# Exploring substitutions in a minibinder for a DUF7738 protein

The target is a DUF7738 domain-containing protein from Flavobacteriaceae.

Target sequence: MNEKLLLKLSQLFIHKYVVHNQKKRMKRILFTLTLLLVISFSNAQKIEVDSTNILTYNGKKVTLDLTPDELKKVFGKPDRITLKHNIIWTYDKLGFMVYVKPETFKINNITINFKKESFDFSPKELFKGELIIYGSNITEFTNFIELKSIETNAKKRNMGNVYGIKSLKHSIWFFKSEKIKSELSGCEINLI

Starting binder sequence: LNTSEAQHLFVFLRQKAKQIIFESPEITSEEPTKEQVIKAIEEAMRQAGSKKIAVQDLLDALF

Computed backbone of the complex, before any changes:
Amino acid sequence: MNEKLLLKLSQLFIHKYVVHNQKKRMKRILFTLTLLLVISFSNAQKIEVDSTNILTYNGKKVTLDLTPDELKKVFGKPDRITLKHNIIWTYDKLGFMVYVKPETFKINNITINFKKESFDFSPKELFKGELIIYGSNITEFTNFIELKSIETNAKKRNMGNVYGIKSLKHSIWFFKSEKIKSELSGCEINLI
Amino acid sequence: LNTSEAQHLFVFLRQKAKQIIFESPEITSEEPTKEQVIKAIEEAMRQAGSKKIAVQDLLDALF
Repeated sequence: MNEKLLLKLSQLFIHKYVVHNQKKRMKRILFTLTLLLVISFSNAQKIEVDSTNILTYNGKKVTLDLTPDELKKVFGKPDRITLKHNIIWTYDKLGFMVYVKPETFKINNITINFKKESFDFSPKELFKGELIIYGSNITEFTNFIELKSIETNAKKRNMGNVYGIKSLKHSIWFFKSEKIKSELSGCEINLI
Repeated sequence: LNTSEAQHLFVFLRQKAKQIIFESPEITSEEPTKEQVIKAIEEAMRQAGSKKIAVQDLLDALF
């Protein structure tokens, strides 16, 4: 084996080693960027319906038996309250609303805005927190195909512009964006 | 929707129609038909005692 062949084989080994280490470095960079993205969302509100159908806001359970005072301890004081067909507690900087039944003063639903709505009772800001439904992170970029793939025995229904997932305790409705049909404008979690 | 009352009524009727669709024993498909959605909207309006919102506006939001 001559010296020129040995040099070529050595250069090929060095190139393969460098490319392998660049791929490992790129995987580390991508993992770090993914973690930083997750950390950037972690200081926001968290709304979750878990696999046992427990609804929580920032780890606090939200149930039909909560009084208005108990609900305010969970969600905080609303920025505005609207009293018409529904009682609507608006959280203008948090991008969600709590609907309360005027007949019983029990929670009806939580409505989350991913995109701006023109209703006078709508929050001034958008929801920037985490929405986790049956282990899936739901964002404005979640499409109906991804919603259909969520692992649950809850009943599913696609109405075209609204996708629904219903359990014994919750009816969860996802609204298609009118402007960007592949995206969500909001989510409504109804307590049954 | 031009008025605060109309906006509140629209959201209220939209909620009722969605509930009727989801609870309907006659809708066995995962994808209801346009006619089934229209019927649910009309039932929601009857239950609320109001026809102040156009069926087409609710249909465009749901279907």

Every structure and binding outcome here is a prediction from a modeled interface, not a measurement.

## Round 1: I21L

Problem: The binder's I21, in helix 1, packs against the target's M159 and makes a backbone hydrogen bond to its R157. What happens when leucine takes its place?

Solution: The predicted effect is strongly negative. L21 keeps both interactions, while the binder's F22 gains contact with the target's M159 and its E30 loses the target's K156. These shifts hardly explain so large a drop, though isoleucine's branching pattern may matter here.

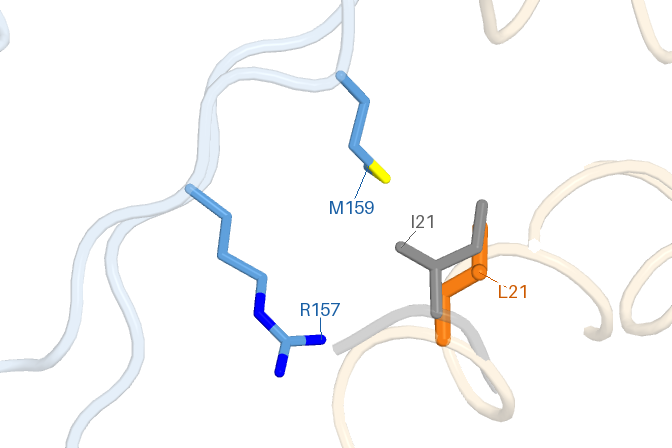
I21L beside the target's R157 and M159, with the old side chain in gray, the new one in orange and target residues in blue. Throughout, dashed lines are the polar contacts of just the one model drawn; the text counts only contacts that most of the models share.

## Round 2: F12H

Problem: F12, in the binder's first helix, rests against the target's H85. How does a smaller, more polar ring compare?

Solution: F12H performs about as well as the baseline in silico and is not kept. H12 also packs on H85, which suggests that either flat ring can serve.

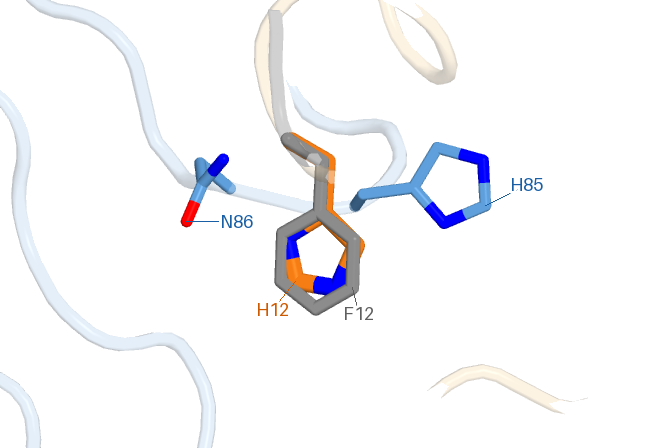
F12H with the target's H85 and N86.

## Round 3: S4H

Problem: Early in helix 1, the binder's S4 hydrogen-bonds to the target's D120. What does histidine do here?

Solution: It underperforms in silico. H4 retains the hydrogen bond and adds packing against the target's K84 and D120, so more contact is not automatically better. A compact hydroxyl may suit this polar spot more than a bulky ring does.

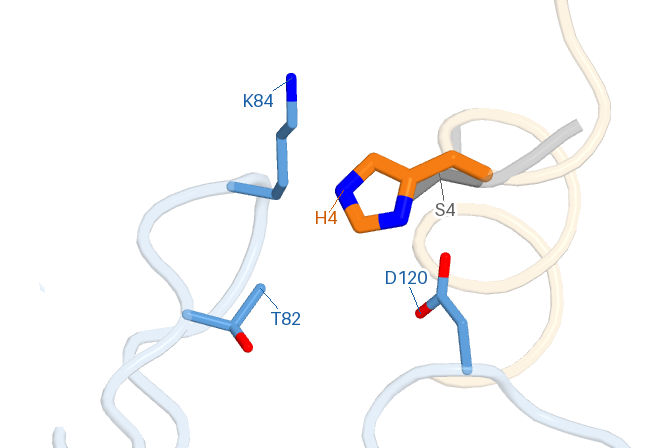
S4H with the target's T82, K84 and D120.

## Round 4: S24A

Problem: S24 sits in a binder loop and only grazes the target's R157. Does removing its hydroxyl matter?

Solution: The predicted effect is neutral, and serine stays. A24 has no consistent contact with the target, but there was apparently little to lose.

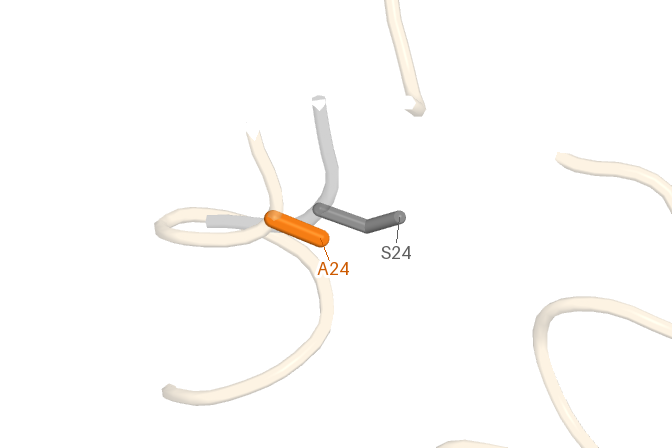
S24A, with no target residue close enough to draw.

## Round 5: L9E

Problem: L9, in the binder's helix 1, packs against the target's H85. What follows from swapping this hydrophobic side chain for an acidic one?

Solution: The predicted effect is positive, and L9E joins the baseline. E9 only brushes H85 in this model, while the binder's L1 picks up contact with the target's F119. Glutamate may be more comfortable than leucine beside a polar histidine, although the contacts do not establish the cause.

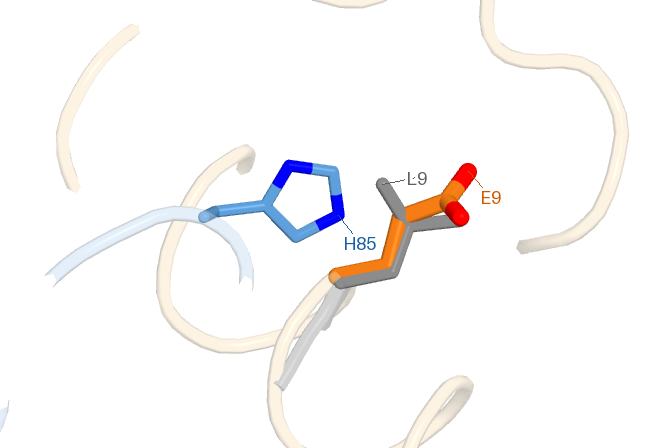
L9E next to the target's H85.

## Round 6: V11I

Problem: The binder's V11, in helix 1, nestles among the target's aromatic Y99, F119 and F121. How does one extra carbon affect the fit?

Solution: V11I underperforms the baseline in silico. I11 touches the same rings, and the binder's E30 gains a salt bridge to the target's K148. The side chain is still hydrophobic, so the likelier problem is size: valine may already fill the available space.

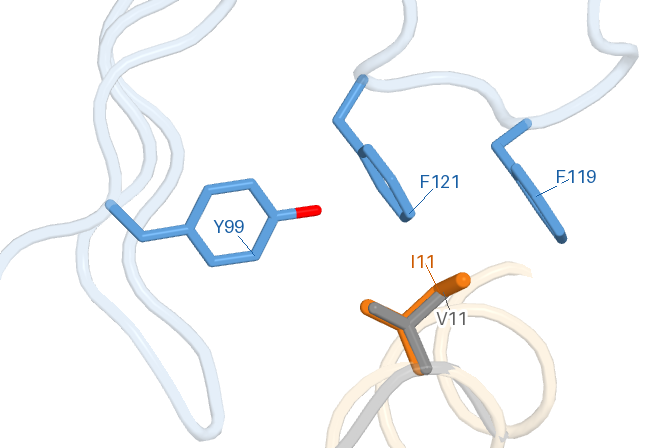
V11I among the target's Y99, F119 and F121.

## Round 7: R46K

Problem: R46, in the binder's helix 2, has no lasting contact with the target. Does it matter which basic residue sits here?

Solution: The prediction is essentially unchanged, so arginine remains. K46 also stays off the target, as expected for a conservative substitution outside the interface. The binder's L1 loses the target's F119 at no evident cost.

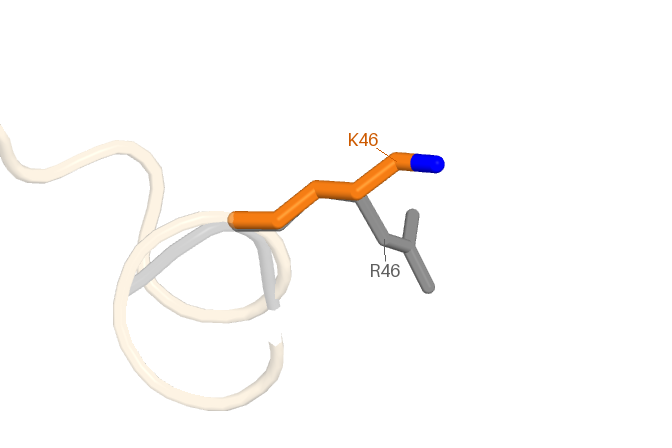
R46K, with no target residue near enough to show.

## Round 8: F10M

Problem: F10, in the binder's helix 1, lies against the target's F119. What happens with a flexible methionine in place of the ring?

Solution: The design underperforms badly in silico. M10 makes no steady target contact, and the binder's L1 and R14 lose the target's F119 and F175, respectively. The ring-to-ring packing probably helps seat this stretch of helix in a way methionine cannot.

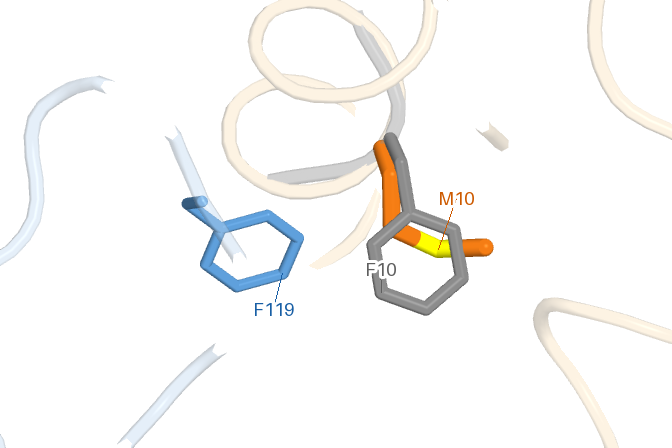
F10M and the target's F119.

## Round 9: D60N

Problem: In helix 3, the binder's D60 hydrogen-bonds through its backbone to the target's N161. What does neutralizing its side chain do?

Solution: D60N is level with the baseline in silico and is set aside. The backbone bond survives, plausibly because it does not depend on side-chain charge. A salt bridge also appears between the binder's E30 and the target's K148, without a net benefit.

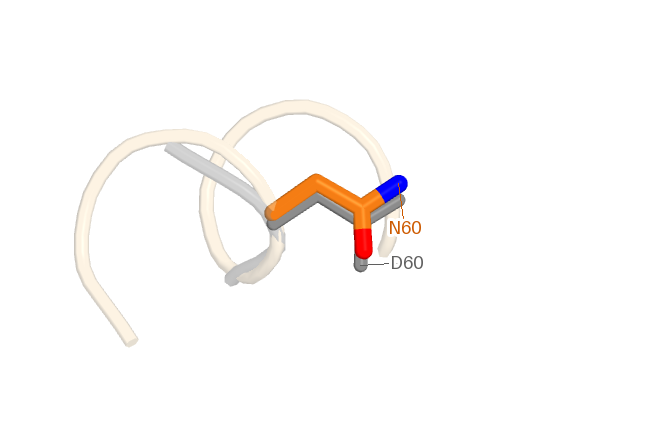
D60N, with no target residue within drawing range.

## Round 10: Q15V

Problem: In the current baseline, the binder's Q15 reaches from helix 1 to hydrogen-bond with the target's N190. How does a short hydrophobic residue fare?

Solution: The predicted effect is sharply negative. V15 makes only glancing contact with the target's E188 and N190, and the binder's L1 leaves the target's F119. This polar patch seems to favor glutamine's particular reach and neutral amide, both of which valine lacks.

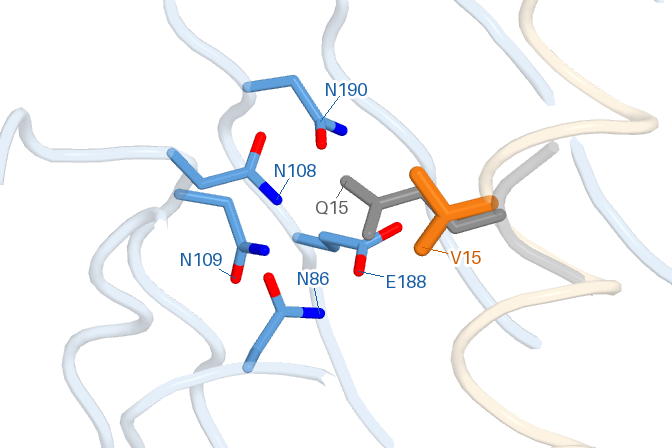
Q15V with the target's N86, N108, N109, E188 and N190.

## Round 11: V11Y

Problem: The binder's V11 still packs against the target's Y99, F119 and F121. What if it becomes aromatic too?

Solution: In silico, tyrosine underperforms valine. Y11 keeps those partners and adds hydrogen bonds to the target's T111 and E188. The binder's Q7 also bonds to the backbone of the target's S118, while its L1 loses F119. Together with V11I, this suggests that extra bulk costs more here than new bonds repay.

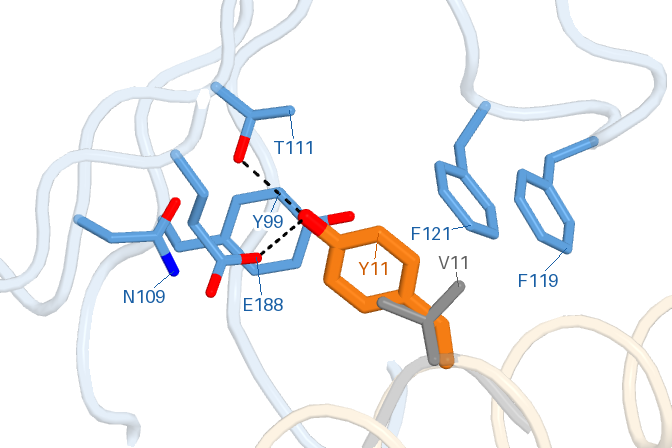
V11Y with the target's Y99, N109, T111, F119, F121 and E188.

## Round 12: E23Y

Problem: E23, at the end of the binder's helix 1, is only marginally in contact with the target's K166. What does tyrosine change?

Solution: The predicted effect is negligible, and glutamate is retained. Y23 packs on K166, but that gain may simply offset the loss of a negative charge near the lysine.

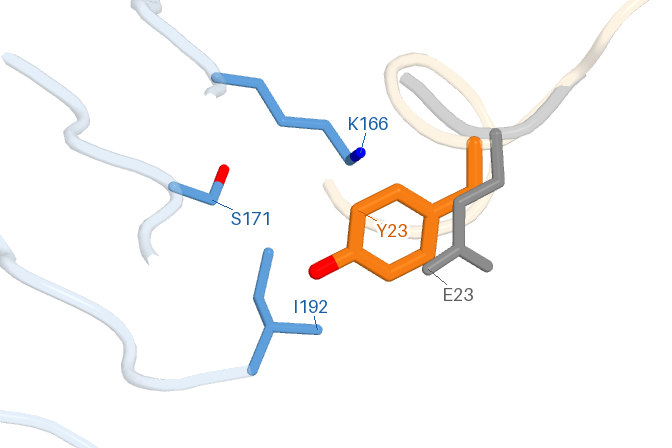
E23Y with the target's K166, S171 and I192.

## Round 13: F63M

Problem: The binder's last residue, F63, skims the target's M159, G160 and N161. How does methionine compare?

Solution: The two designs are comparable in silico, so the baseline stands. M63 touches the same target loop just as lightly, and the binder's L1 loses the target's F119. Neither terminal side chain appears to contribute much.

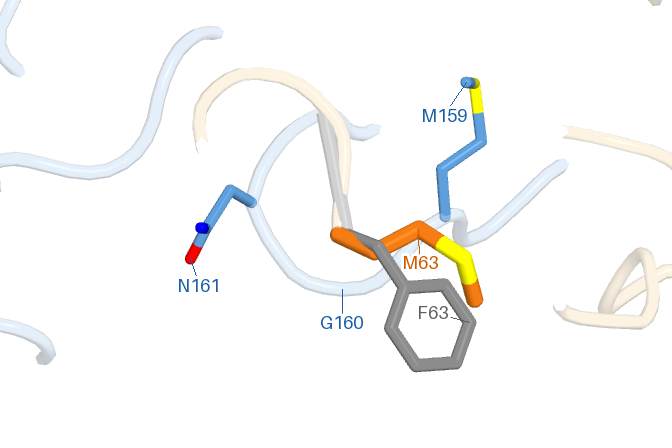
F63M near the target's M159, G160 and N161.

## Round 14: T28E

Problem: T28, in a binder loop, makes faint contact with the target's R157. What does a negative charge do near this arginine?

Solution: The prediction hardly moves, and threonine stays. E28 remains at the fringe of R157 without forming a salt bridge, and the binder's L1 again loses the target's F119. Opposite charges probably need suitable geometry as well as proximity.

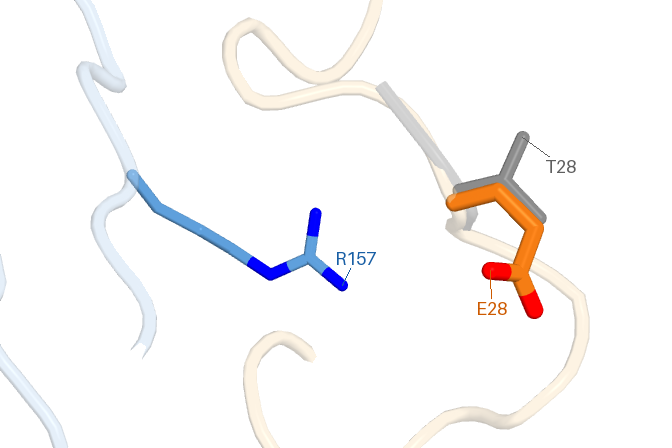
T28E and the target's R157.

## Round 15: S29V

Problem: In the same binder loop, S29 makes a backbone hydrogen bond to the target's R157. What is the effect of valine?

Solution: The predicted effect is negative. V29 preserves the bond, and the binder's E30 gains packing against R157, so the contacts do not explain the decline. A branched, hydrophobic residue may suit the loop's shape or exposure less well.

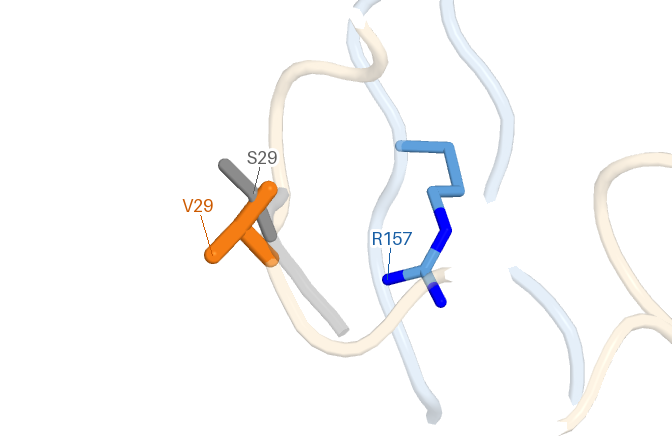
S29V beside the target's R157.

## Round 16: F22M

Problem: Late in helix 1, the binder's F22 packs against the target's R157, G164, K166 and W173. How does methionine behave on this surface?

Solution: F22M outperforms the baseline by a wide margin in silico and is carried forward with L9E. M22 keeps those partners, adds packing on the target's K155 and I165, and makes a backbone hydrogen bond to K155.

Nearby, the binder's I21 now packs on the target's R157, and its E23 forms a salt bridge with K166. The binder's L1 and E30 lose the target's F119 and Y163, respectively. A flexible chain probably follows this strand surface better than a rigid ring, letting its neighbors settle closer.

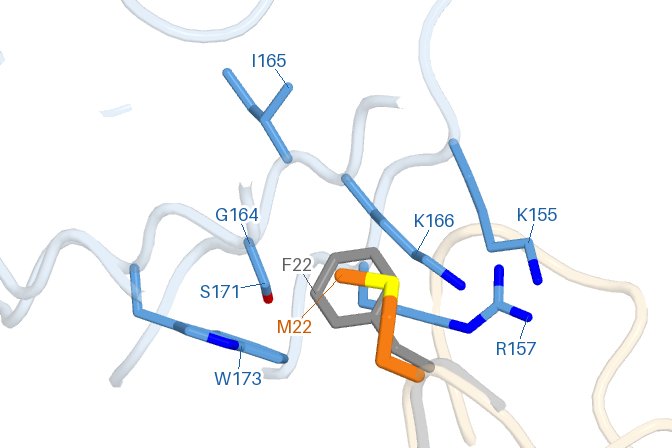
F22M with the target's K155, R157, G164, I165, K166, S171 and W173.

## Round 17: Q15R

Problem: In the updated baseline, the binder's Q15 hydrogen-bonds to the target's N86, with the acidic E188 nearby. What does arginine do here?

Solution: Q15R underperforms heavily in silico. R15 forms a salt bridge with E188 in place of the N86 bond, and the binder's E30 regains the target's Y163. However, the binder's I21 loses its packing on the target's R157, E23 its salt bridge to K166, and L62 its packing on V162. The longer, charged side chain may shift the whole binder, which again points to glutamine's size and neutrality.

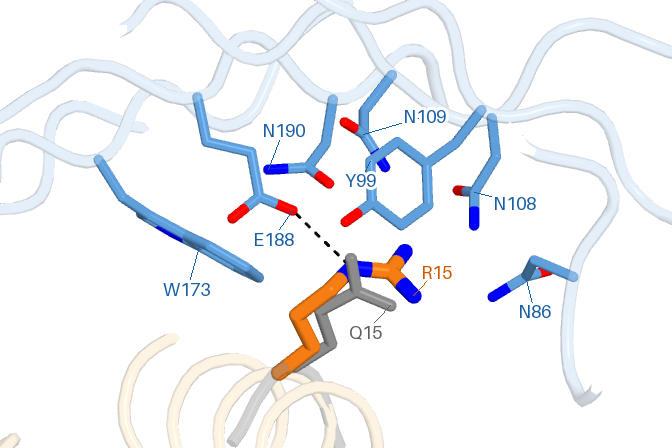
Q15R with the target's N86, Y99, N108, N109, W173, E188 and N190.

## Round 18: E5D

Problem: E5, in the binder's helix 1, forms a salt bridge with the target's K84. Does shortening the acid matter?

Solution: The predicted effect is neutral, and E5D is not adopted. D5 keeps the salt bridge, and the binder's Q15 gains a hydrogen bond to the target's E188. The flexible lysine can presumably reach either acid.

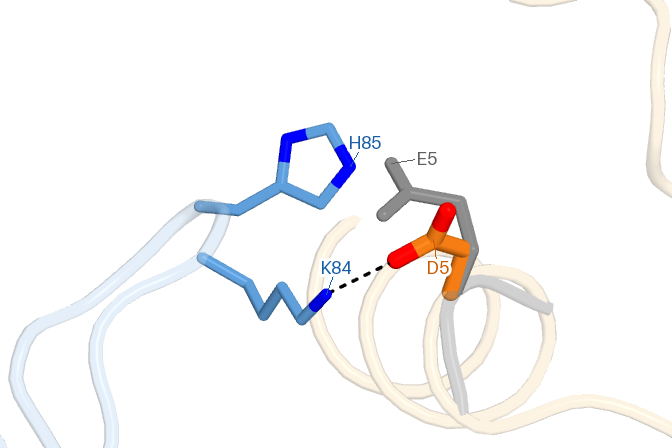
E5D with the target's K84 and H85.

## The resulting design

The best design carries L9E and F22M and far outperforms the starting binder in silico. Its interface is confidently predicted, and in this model the binder's E9 hydrogen-bonds to the target's H85.

Final binder sequence: LNTSEAQHEFVFLRQKAKQIIMESPEITSEEPTKEQVIKAIEEAMRQAGSKKIAVQDLLDALF

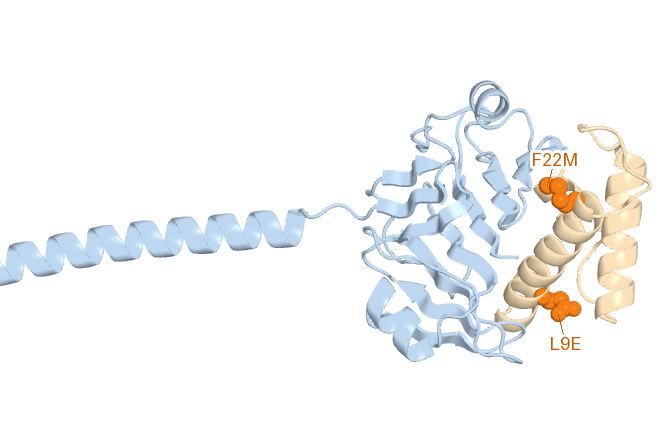
The final complex, with the target in pale blue, the binder in pale orange and the substituted side chains as orange spheres.

## What this target wants from a binder

The predictions favor a binder whose first helix matches several distinct surfaces. At the target's aromatic patch of Y99, F119 and F121, they prefer phenylalanine at binder position 10 and compact valine at 11. On the strand surface around the target's R157 and W173, they prefer isoleucine at 21 and flexible methionine at 22.

At the polar sites, the models favor a small serine at binder position 4, glutamate over leucine at 9, and neutral glutamine at 15. Either acid works at 5, as does either tested ring at 12. Beyond the helix, the binder's S29, E30, D60 and L62 make backbone hydrogen bonds to the target, with serine preferred over valine at 29. The binder's Q7, H8, R14 and K18 also line the modeled interface, but remain untested.

The predictions argue against added bulk at binder positions 4 and 11, valine or arginine at 15, methionine at 10, and even the modest switch to leucine at 21. Substitutions at peripheral positions such as 24, 28, 46 and 63 offer little. Above all, the models favor side chains that fit their site, since an extra hydrogen bond or salt bridge does not reliably improve predicted binding.